Client: The surface this antibody Fv covers on its target, a bacterial HigA family addiction module antidote protein, is mostly helical, with some adjoining loops.

The target sequence is: MERRPVHPGSVFLEDVMKPLNLSVTDAARMLGVSRKTLSEFVNEKASLSPEMALRISKATNTSAESWLNMQLKLTIWNARQHEPDNVIPFPLAV

The starting design is: VH: QVQLQQSGAELMKPGASVKISCKATGYSKKYYYFEWVKQRPGHGLEWIGEILTFDGITNYNEKFKGKATFTADTSSNTAYMQLSSLTSEDSAVYYCARGPFFLGLSDSYWGQGTSVTVSS VL: DIKMTQSPSSMYASLGERVTITCKASQDVIGWLSWFQQKPGKSPKTLIYRASNLADGVPSRFSGSGSGQDYSLTISSLEYEDMGIYYCLQNYGRKYTFGSGTKLEIK

A model of the two together, with the target as the first chain:
Amino acid sequence: MERRPVHPGSVFLEDVMKPLNLSVTDAARMLGVSRKTLSEFVNEKASLSPEMALRISKATNTSAESWLNMQLKLTIWNARQHEPDNVIPFPLAV
Amino acid sequence: QVQLQQSGAELMKPGASVKISCKATGYSKKYYYFEWVKQRPGHGLEWIGEILTFDGITNYNEKFKGKATFTADTSSNTAYMQLSSLTSEDSAVYYCARGPFFLGLSDSYWGQGTSVTVSS
Amino acid sequence: DIKMTQSPSSMYASLGERVTITCKASQDVIGWLSWFQQKPGKSPKTLIYRASNLADGVPSRFSGSGSGQDYSLTISSLEYEDMGIYYCLQNYGRKYTFGSGTKLEIK
């Protein structure tokens, strides 16, 4: 049984903002986003967009791909909580 | 407490390959790098590269591309560095270090080092 | 690659003395600079990250400062346990370069 993957917003808050003593207001300004946008992200109310991943990557010297991989695992996990049951497998080639 | 245990000293012949292991123990976050650093006798420290355990993404110092190859086994918290086509210039102490996702080597815990000696 | 010029290469200092070690980067590293201590036969230990942030468990007598290309590590009052080799490390663009080290000895 697989646990819920970590939200990239909580990783950004705990592993980036807190060690640097950055407020949501200052971090949002440095990322070039509104305070509301960053607040929703770090409070796990908004998913990571590709644009936000690029902003974070540039600000932190981290890979945008790695941030999006965190979001990908969470997105798939969420989708699996309501896994479709009306899908017919495509036939094998003859 | 976080501890890193490296494999033992290696005596190698020119042209061979060697694989150094680094096992991390202790409670840690899922999102950290294994960093690899070279220290030659009488020289300073030289960064080889890193691997992020979460997704296996690597970042190599250009000088070590083709020389070093990183892998990791997240189930055992063990990282590996393979050095290929060994020469006398590869004789050094090799450290692994563990750094957090954001800071990497900048705020890291280090293993005890692995001595590699390449006979001429 | 970004070259780090560390000064001095070695020094002697007295207990209680204020000690300053410097690093100069070949370009602006925008505060992406760390300081490490390596005692003989030991692995390096982080002292300072991001120019001025004290790492966990490091005594408050250590401090870091600087910006742009010029960075300093200061020990406010030297203690016997502070002997060792000190390295700076830059991380601009996730491409680490170490300084050549400073050997600190107590006279």
């Amino acid at each position: 049984m697989e646990r819920r993957p970590v939200h990239p917003g909580s990783v950004f808050l705990e592993d980036v903002m807190k060690p640097l003593n950055l407020s949501v207001t200052d971090a949002a300004r440095m990322l070039g986003v509104s305070r509301k946008t960053l607040s929703e992200f770090v409070n796990e109310k908004a998913s990571l967009s590709p644009e936000m991943a690029l902003r974070i990557s540039k600000a932190t010297n981290t890979s945008a791909e790695s941030w999006l991989n965190m979001q990908l695992k969470l997105t798939i996990w969420n989708a699996r909580q309501h896994e479709p049951d009306n899908v017919i497998p495509f036939p094998l080639a003859v | 407490q976080v501890q890193l245990q490296q494999s033992g000293a290696e005596l190698m012949k020119p042209g061979a390959s060697v694989k150094i292991s680094c096992k991390a123990t202790g409670y840690s976050k899922k999102y950290y790098y294994f960093e690899w650093v070279k220290q030659r006798p009488g020289h300073g420290l030289e960064w080889i590269g890193e691997i992020l355990t979460f997704d296996g993404i690597t970042n190599y110092n250009e000088k070590f591309k083709g020389k070093a190859t990183f892998t990791a086994d997240t189930s055992s918290n063990t990282a590996y560095m393979q050095l290929s086509s060994l020469t006398s210039e590869d004789s050094a102490v090799y450290y692994c270090a563990r750094g957090p996702f954001f800071l990497g080597l900048s705020d890291s815990y280090w293993g005890q080092g692995t001595s590699v000696t390449v006979s001429s | 690659d970004i070259k780090m010029t560390q000064s001095p290469s070695s020094m002697y200092a007295s207990l209680g003395e204020r000690v300053t070690i410097t690093c100069k980067a070949s370009q602006d590293v925008i505060g992406w600079l760390s300081w490490f201590q390596q005692k003989p036969g030991k692995s390096p230990k982080t002292l300072i990250y991001r120019a001025s942030n004290l790492a966990d468990g490091v005594p408050s007598r250590f401090s870091g400062s600087g910006s742009g290309q010029d960075y300093s590590l200061t020990i406010s009052s030297l203690e016997y346990e502070d002997m060792g080799i000190y390295y700076c490390l830059q991380n601009y663009g996730r491409k680490y370069t170490f300084g050549s080290g400073t050997k600190l000895e107590i006279k």

Consultant: All structures and outcomes here come from computation, not experiment. Binder residues are marked heavy or light and numbered sequentially along each chain; unmarked residues are the target's.

Client: Heavy Y31 in CDR-H1 lies against V6, V11 and M70, and light N53 grazes P19 and L20. Do heavy Y31->H and light N53->T compromise recognition?

Consultant: Yes, predicted recognition suffers. Histidine keeps V11 and hydrogen-bonds to D15 but leaves V6 and M70. Threonine makes no lasting contact, and light W32 loses N61. Lost nonpolar packing may outweigh the new bond.

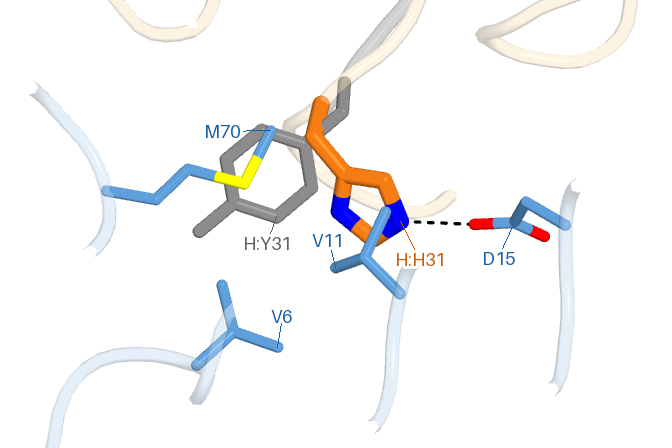
Heavy Y31->H near V6, V11, D15 and M70, with the old side chain gray, the new orange and target residues blue. Each close-up shows one of several predicted models, with close polar atoms joined by dashes; the text follows the consensus of the predictions, so the two can differ.

Client: In CDR-H2, heavy D55 hydrogen-bonds to S66 and N69, and heavy I57 rests against E65. Are heavy D55->Q and I57->A likely to strengthen binding?

Consultant: No, they probably weaken it greatly. The variant has no reliable modelled placement. Glutamine may be too long for those bonds, or alanine too short to reach E65.

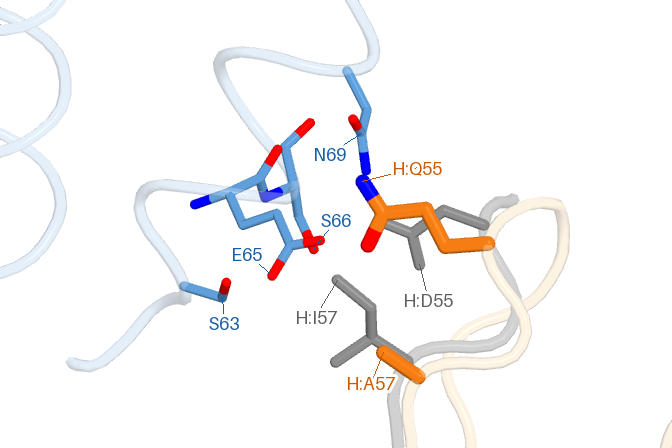
Heavy D55->Q and I57->A, laid onto the earlier design's pose, near E65, S66 and N69.

Client: Heavy F102 in CDR-H3 sits among D15, V16, L20 and T60. Say what heavy F102->I does to the interaction, together with heavy Y31->R at the V6, V11 and M70 patch.

Consultant: The predicted interaction loosens. Isoleucine trades D15 for P19, while arginine only skims the valines, perhaps because charge suits them poorly. Heavy F54 also loses N69 and K73, and heavy D55 its bond to N69.

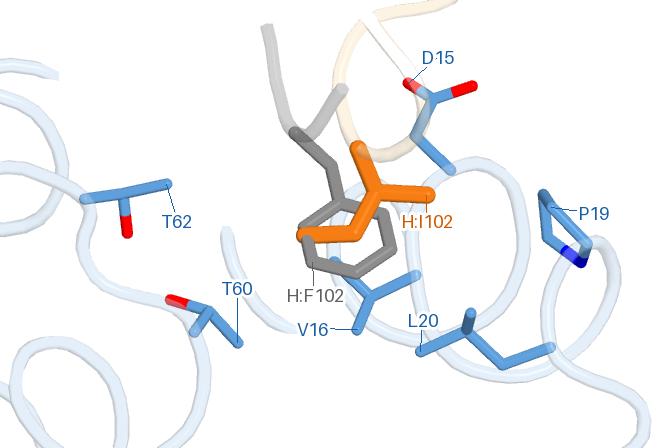
Heavy F102->I near D15, V16, P19, L20 and T60.

Client: Light W32 in CDR-L1 contacts T60 and N61, and the framework's light Y49 hydrogen-bonds to the P19 backbone. Do light W32->N and Y49->W push affinity up or down?

Consultant: Neither direction, the predictions suggest. Asparagine makes no lasting contact, while the new tryptophan leans against P19. Either the old contacts matter little or this packing compensates. The starting design remains the incumbent.

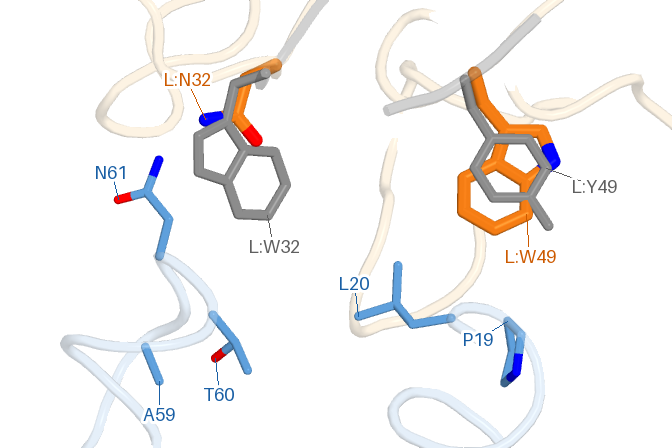
Light W32->N and Y49->W near P19, L20, T60 and N61.

Client: Heavy L52 in CDR-H2 just brushes S66, and heavy Y31 covers V6, V11 and M70. How would you describe the impact of heavy L52->F and Y31->L on binding?

Consultant: Positive, most likely, and this variant becomes the incumbent. Leucine keeps V11 and M70, while phenylalanine reaches S66 and M70. Surrounding the flexible, greasy methionine with nonpolar side chains plausibly helps, though neither change can take sole credit.

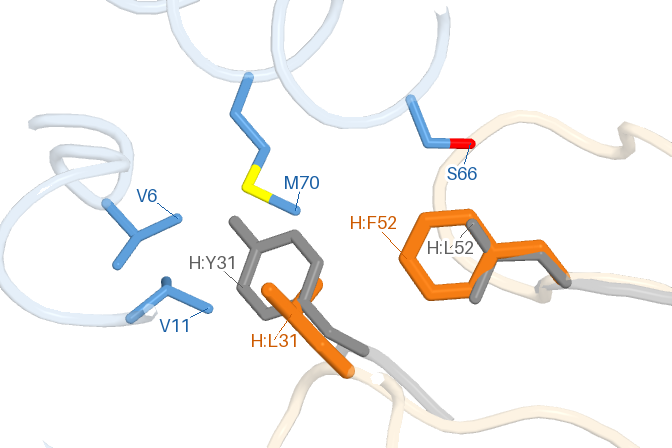
Heavy Y31->L and L52->F near V6, V11, S66 and M70.

Client: Heavy F52 now covers S66 and M70, and light N91 in CDR-L3 has a backbone hydrogen bond with N61. What are heavy F52->M and light N91->S likely to do to binding?

Consultant: Likely diminish it. Methionine only grazes S66, and serine loses N61. Heavy K30 gains a salt bridge with D15, apparently too little to replace the ring's broad face and the lost bond.

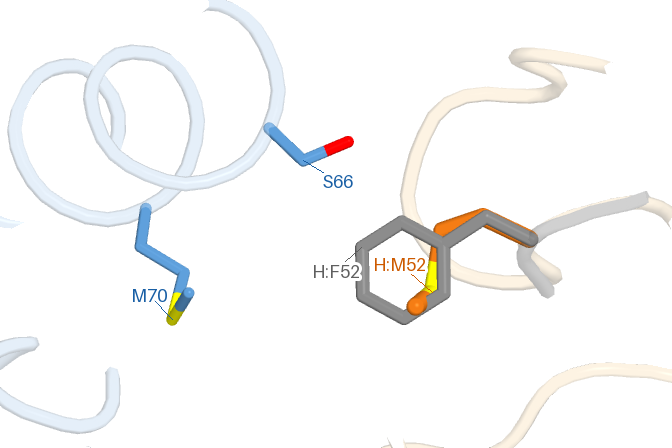
Heavy F52->M near S66 and M70.

Client: Neither heavy K30 nor heavy Y33, both in CDR-H1, touches the incumbent's target consistently. Do heavy K30->R and Y33->N compromise recognition?

Consultant: No, predicted recognition improves, and both are carried forward. Arginine forms a salt bridge with D15, its long reach and forked tip suiting a carboxylate. That is a plausible cause, although asparagine, still out of contact, could help indirectly.

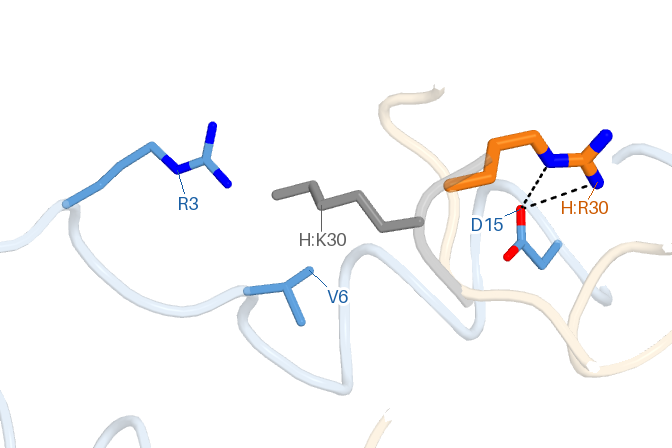
Heavy K30->R near R3, V6 and D15.

Client: Light W32 now lies against L20. So does light R50 in CDR-L2, which also hydrogen-bonds to the P19 backbone. Are light W32->F and R50->Y likely to strengthen binding?

Consultant: Yes, likely, making this the incumbent. Tyrosine settles against L20, phenylalanine only brushes it, and light N53 takes over the bond to P19. An uncharged ring may suit that leucine better than arginine does.

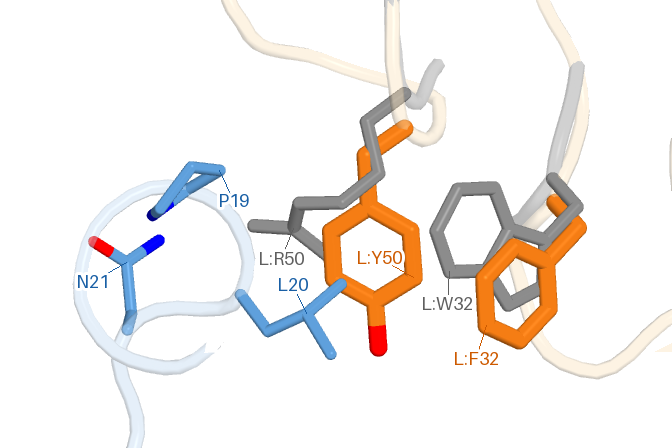
Light R50->Y and W32->F near P19, L20 and N21.

Client: In the CDR3 loops, heavy S108 has no regular target contact and light G93 skims N61. Say what heavy S108->A and light G93->N do to the interaction.

Consultant: Nothing notable; the predicted interaction holds, and the incumbent stays. Alanine remains out of contact and asparagine still only skims N61, so both positions seem peripheral.

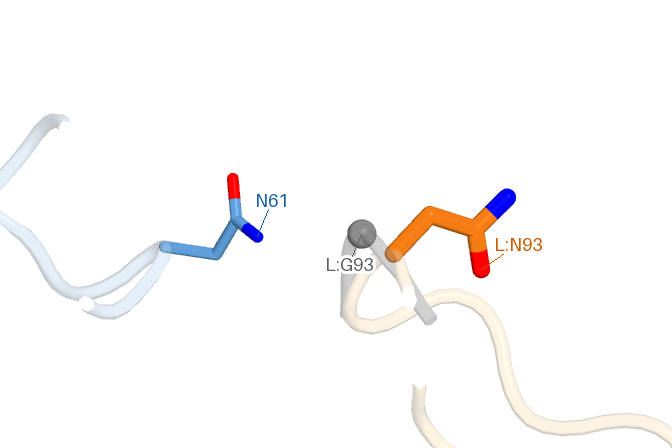
Light G93->N near N61.

Client: Heavy L31 touches M70, and heavy F52 both S66 and M70. I'd welcome your opinion on whether heavy L31->F and F52->D push affinity up or down.

Consultant: Sharply down, by prediction. Aspartate hydrogen-bonds to S66, but neither new residue holds M70. Heavy I57 loses E65, while heavy P100 gains D15. Uncovering the methionine and putting a charge beside it probably costs more than the new contacts return.

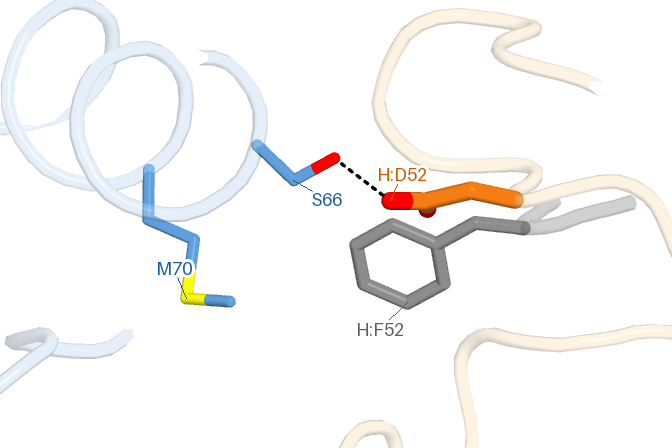
Heavy F52->D near S66 and M70.

Client: Light I30 in CDR-L1, like heavy S108, makes no persistent target contact. How would you describe the impact of light I30->G with heavy S108->A on binding?

Consultant: Negligible, most likely, and neither is kept. Both replacements also stay clear of the target, presumably leaving the interface undisturbed.

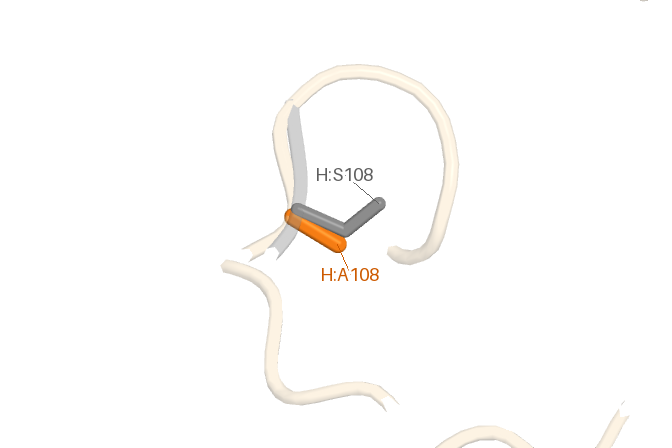
Heavy S108->A, with no target residue close enough to draw.

Client: Heavy I57 rests against E65, and light R94 in CDR-L3 grazes N61 and T62. What are heavy I57->S and light R94->K likely to do to binding?

Consultant: Likely diminish it severely. Serine hydrogen-bonds to S66 instead, and lysine has no stable contact. Heavy R30 loses its salt bridge, heavy D55 its packing with S66, and heavy L103 its contact with P19. New contacts with V6, V11 and N61 do not compensate. Isoleucine's bulk may help seat the whole binder.

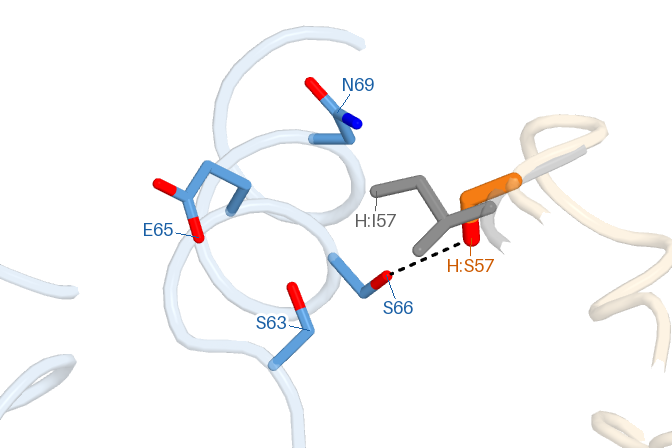
Heavy I57->S near E65, S66 and N69.

Client: Heavy F54 in CDR-H2 spans N69, M70 and K73, while heavy F102 meets D15, V16, L20 and T60. Do heavy F54->S and F102->N compromise recognition?

Consultant: Yes, predicted recognition is badly compromised, and no dependable bound arrangement emerges. Small polar side chains probably cannot replace the surface these rings bury, though their separate shares are unknown.

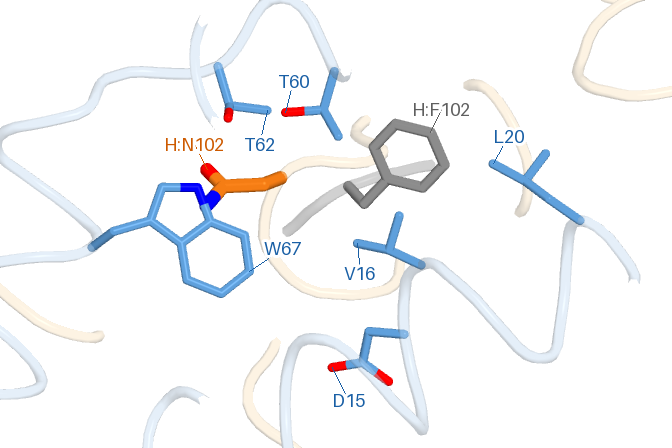
Heavy F102->N near D15, V16, L20 and T60.

Client: Heavy F102 shares L20 with light Y50. Are heavy F102->V and light Y50->V likely to strengthen binding?

Consultant: No, they probably weaken it. The heavy valine touches V16 and W67 but gives up D15, L20 and T60; the light valine keeps L20. Heavy L103 and light N53 both lose P19. Nonpolar character seems insufficient without size.

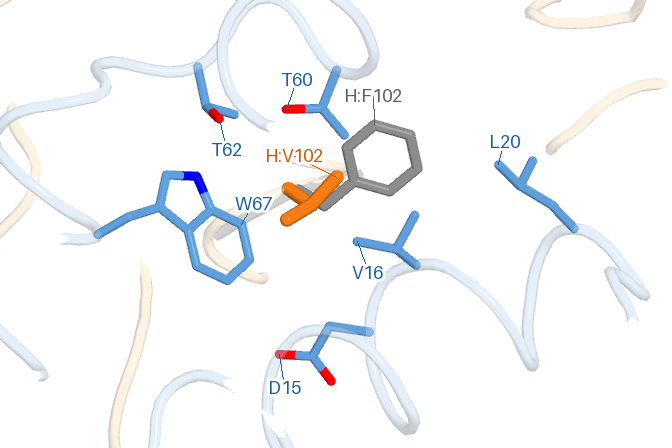
Heavy F102->V near V16, L20, T60 and W67.

Client: Light Y49 now only brushes P19, and heavy F54 spans N69, M70 and K73. Say what heavy F54->Y and light Y49->E do to the interaction.

Consultant: They loosen it in the prediction. Tyrosine keeps M70 and K73, adding a backbone hydrogen bond with K73, but loses N69. Glutamate finds no partner. The hydroxyl may shift the ring, or the charge may sit poorly near P19; the contacts do not settle which.

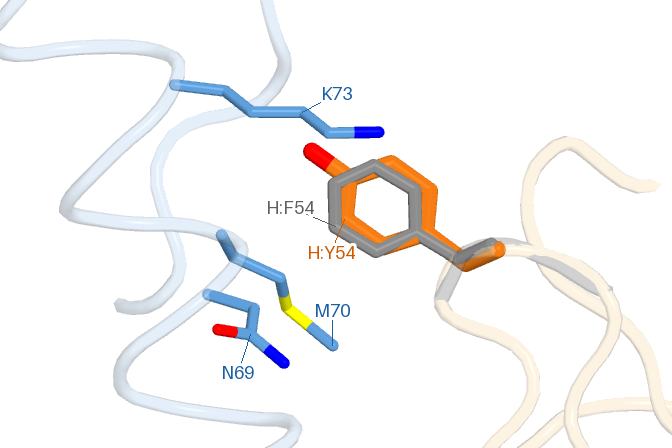
Heavy F54->Y near N69, M70 and K73.

Client: Which design comes out best overall?

Consultant: The incumbent carrying heavy K30->R, Y31->L, Y33->N and L52->F with light W32->F and R50->Y. It is predicted to bind far better than the start, with a confidently modelled interface.

Its sequence is: VH: QVQLQQSGAELMKPGASVKISCKATGYSKRLYNFEWVKQRPGHGLEWIGEIFTFDGITNYNEKFKGKATFTADTSSNTAYMQLSSLTSEDSAVYYCARGPFFLGLSDSYWGQGTSVTVSS VL: DIKMTQSPSSMYASLGERVTITCKASQDVIGFLSWFQQKPGKSPKTLIYYASNLADGVPSRFSGSGSGQDYSLTISSLEYEDMGIYYCLQNYGRKYTFGSGTKLEIK

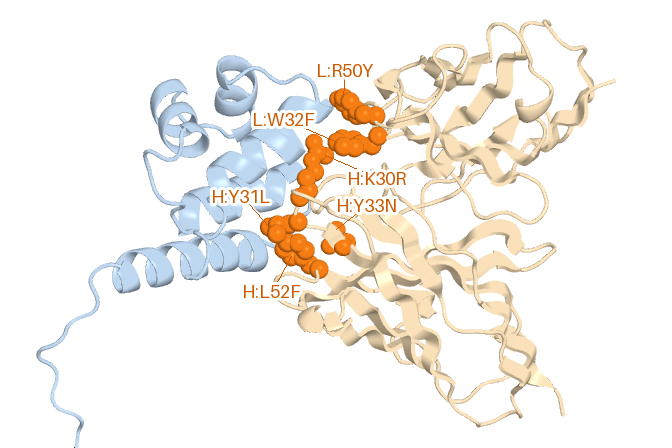
The final complex, with the target pale blue, the binder pale orange and side chains that differ from the start as orange spheres.

Client: What does this target want from a binder?

Consultant: The predictions favor nonpolar cover for two patches. Around M70, that means leucine at heavy 31 and phenylalanine at heavy 52, 54 and 101, the last also reaching T62, S66 and W67, though it is never varied. Around V16, P19 and L20, it means heavy F102, heavy L103 and light Y50.

Alongside these, they favor arginine at heavy 30 for D15, a short aspartate at heavy 55 for S66 and N69, isoleucine at heavy 57 against E65, and light N53 bonding to the P19 backbone.

Because the changes come in pairs, individual verdicts are inferences. Still, the predictions argue against shrinking heavy F102 or I57, putting charged or small polar residues beside M70, and trading packing for a lone hydrogen bond.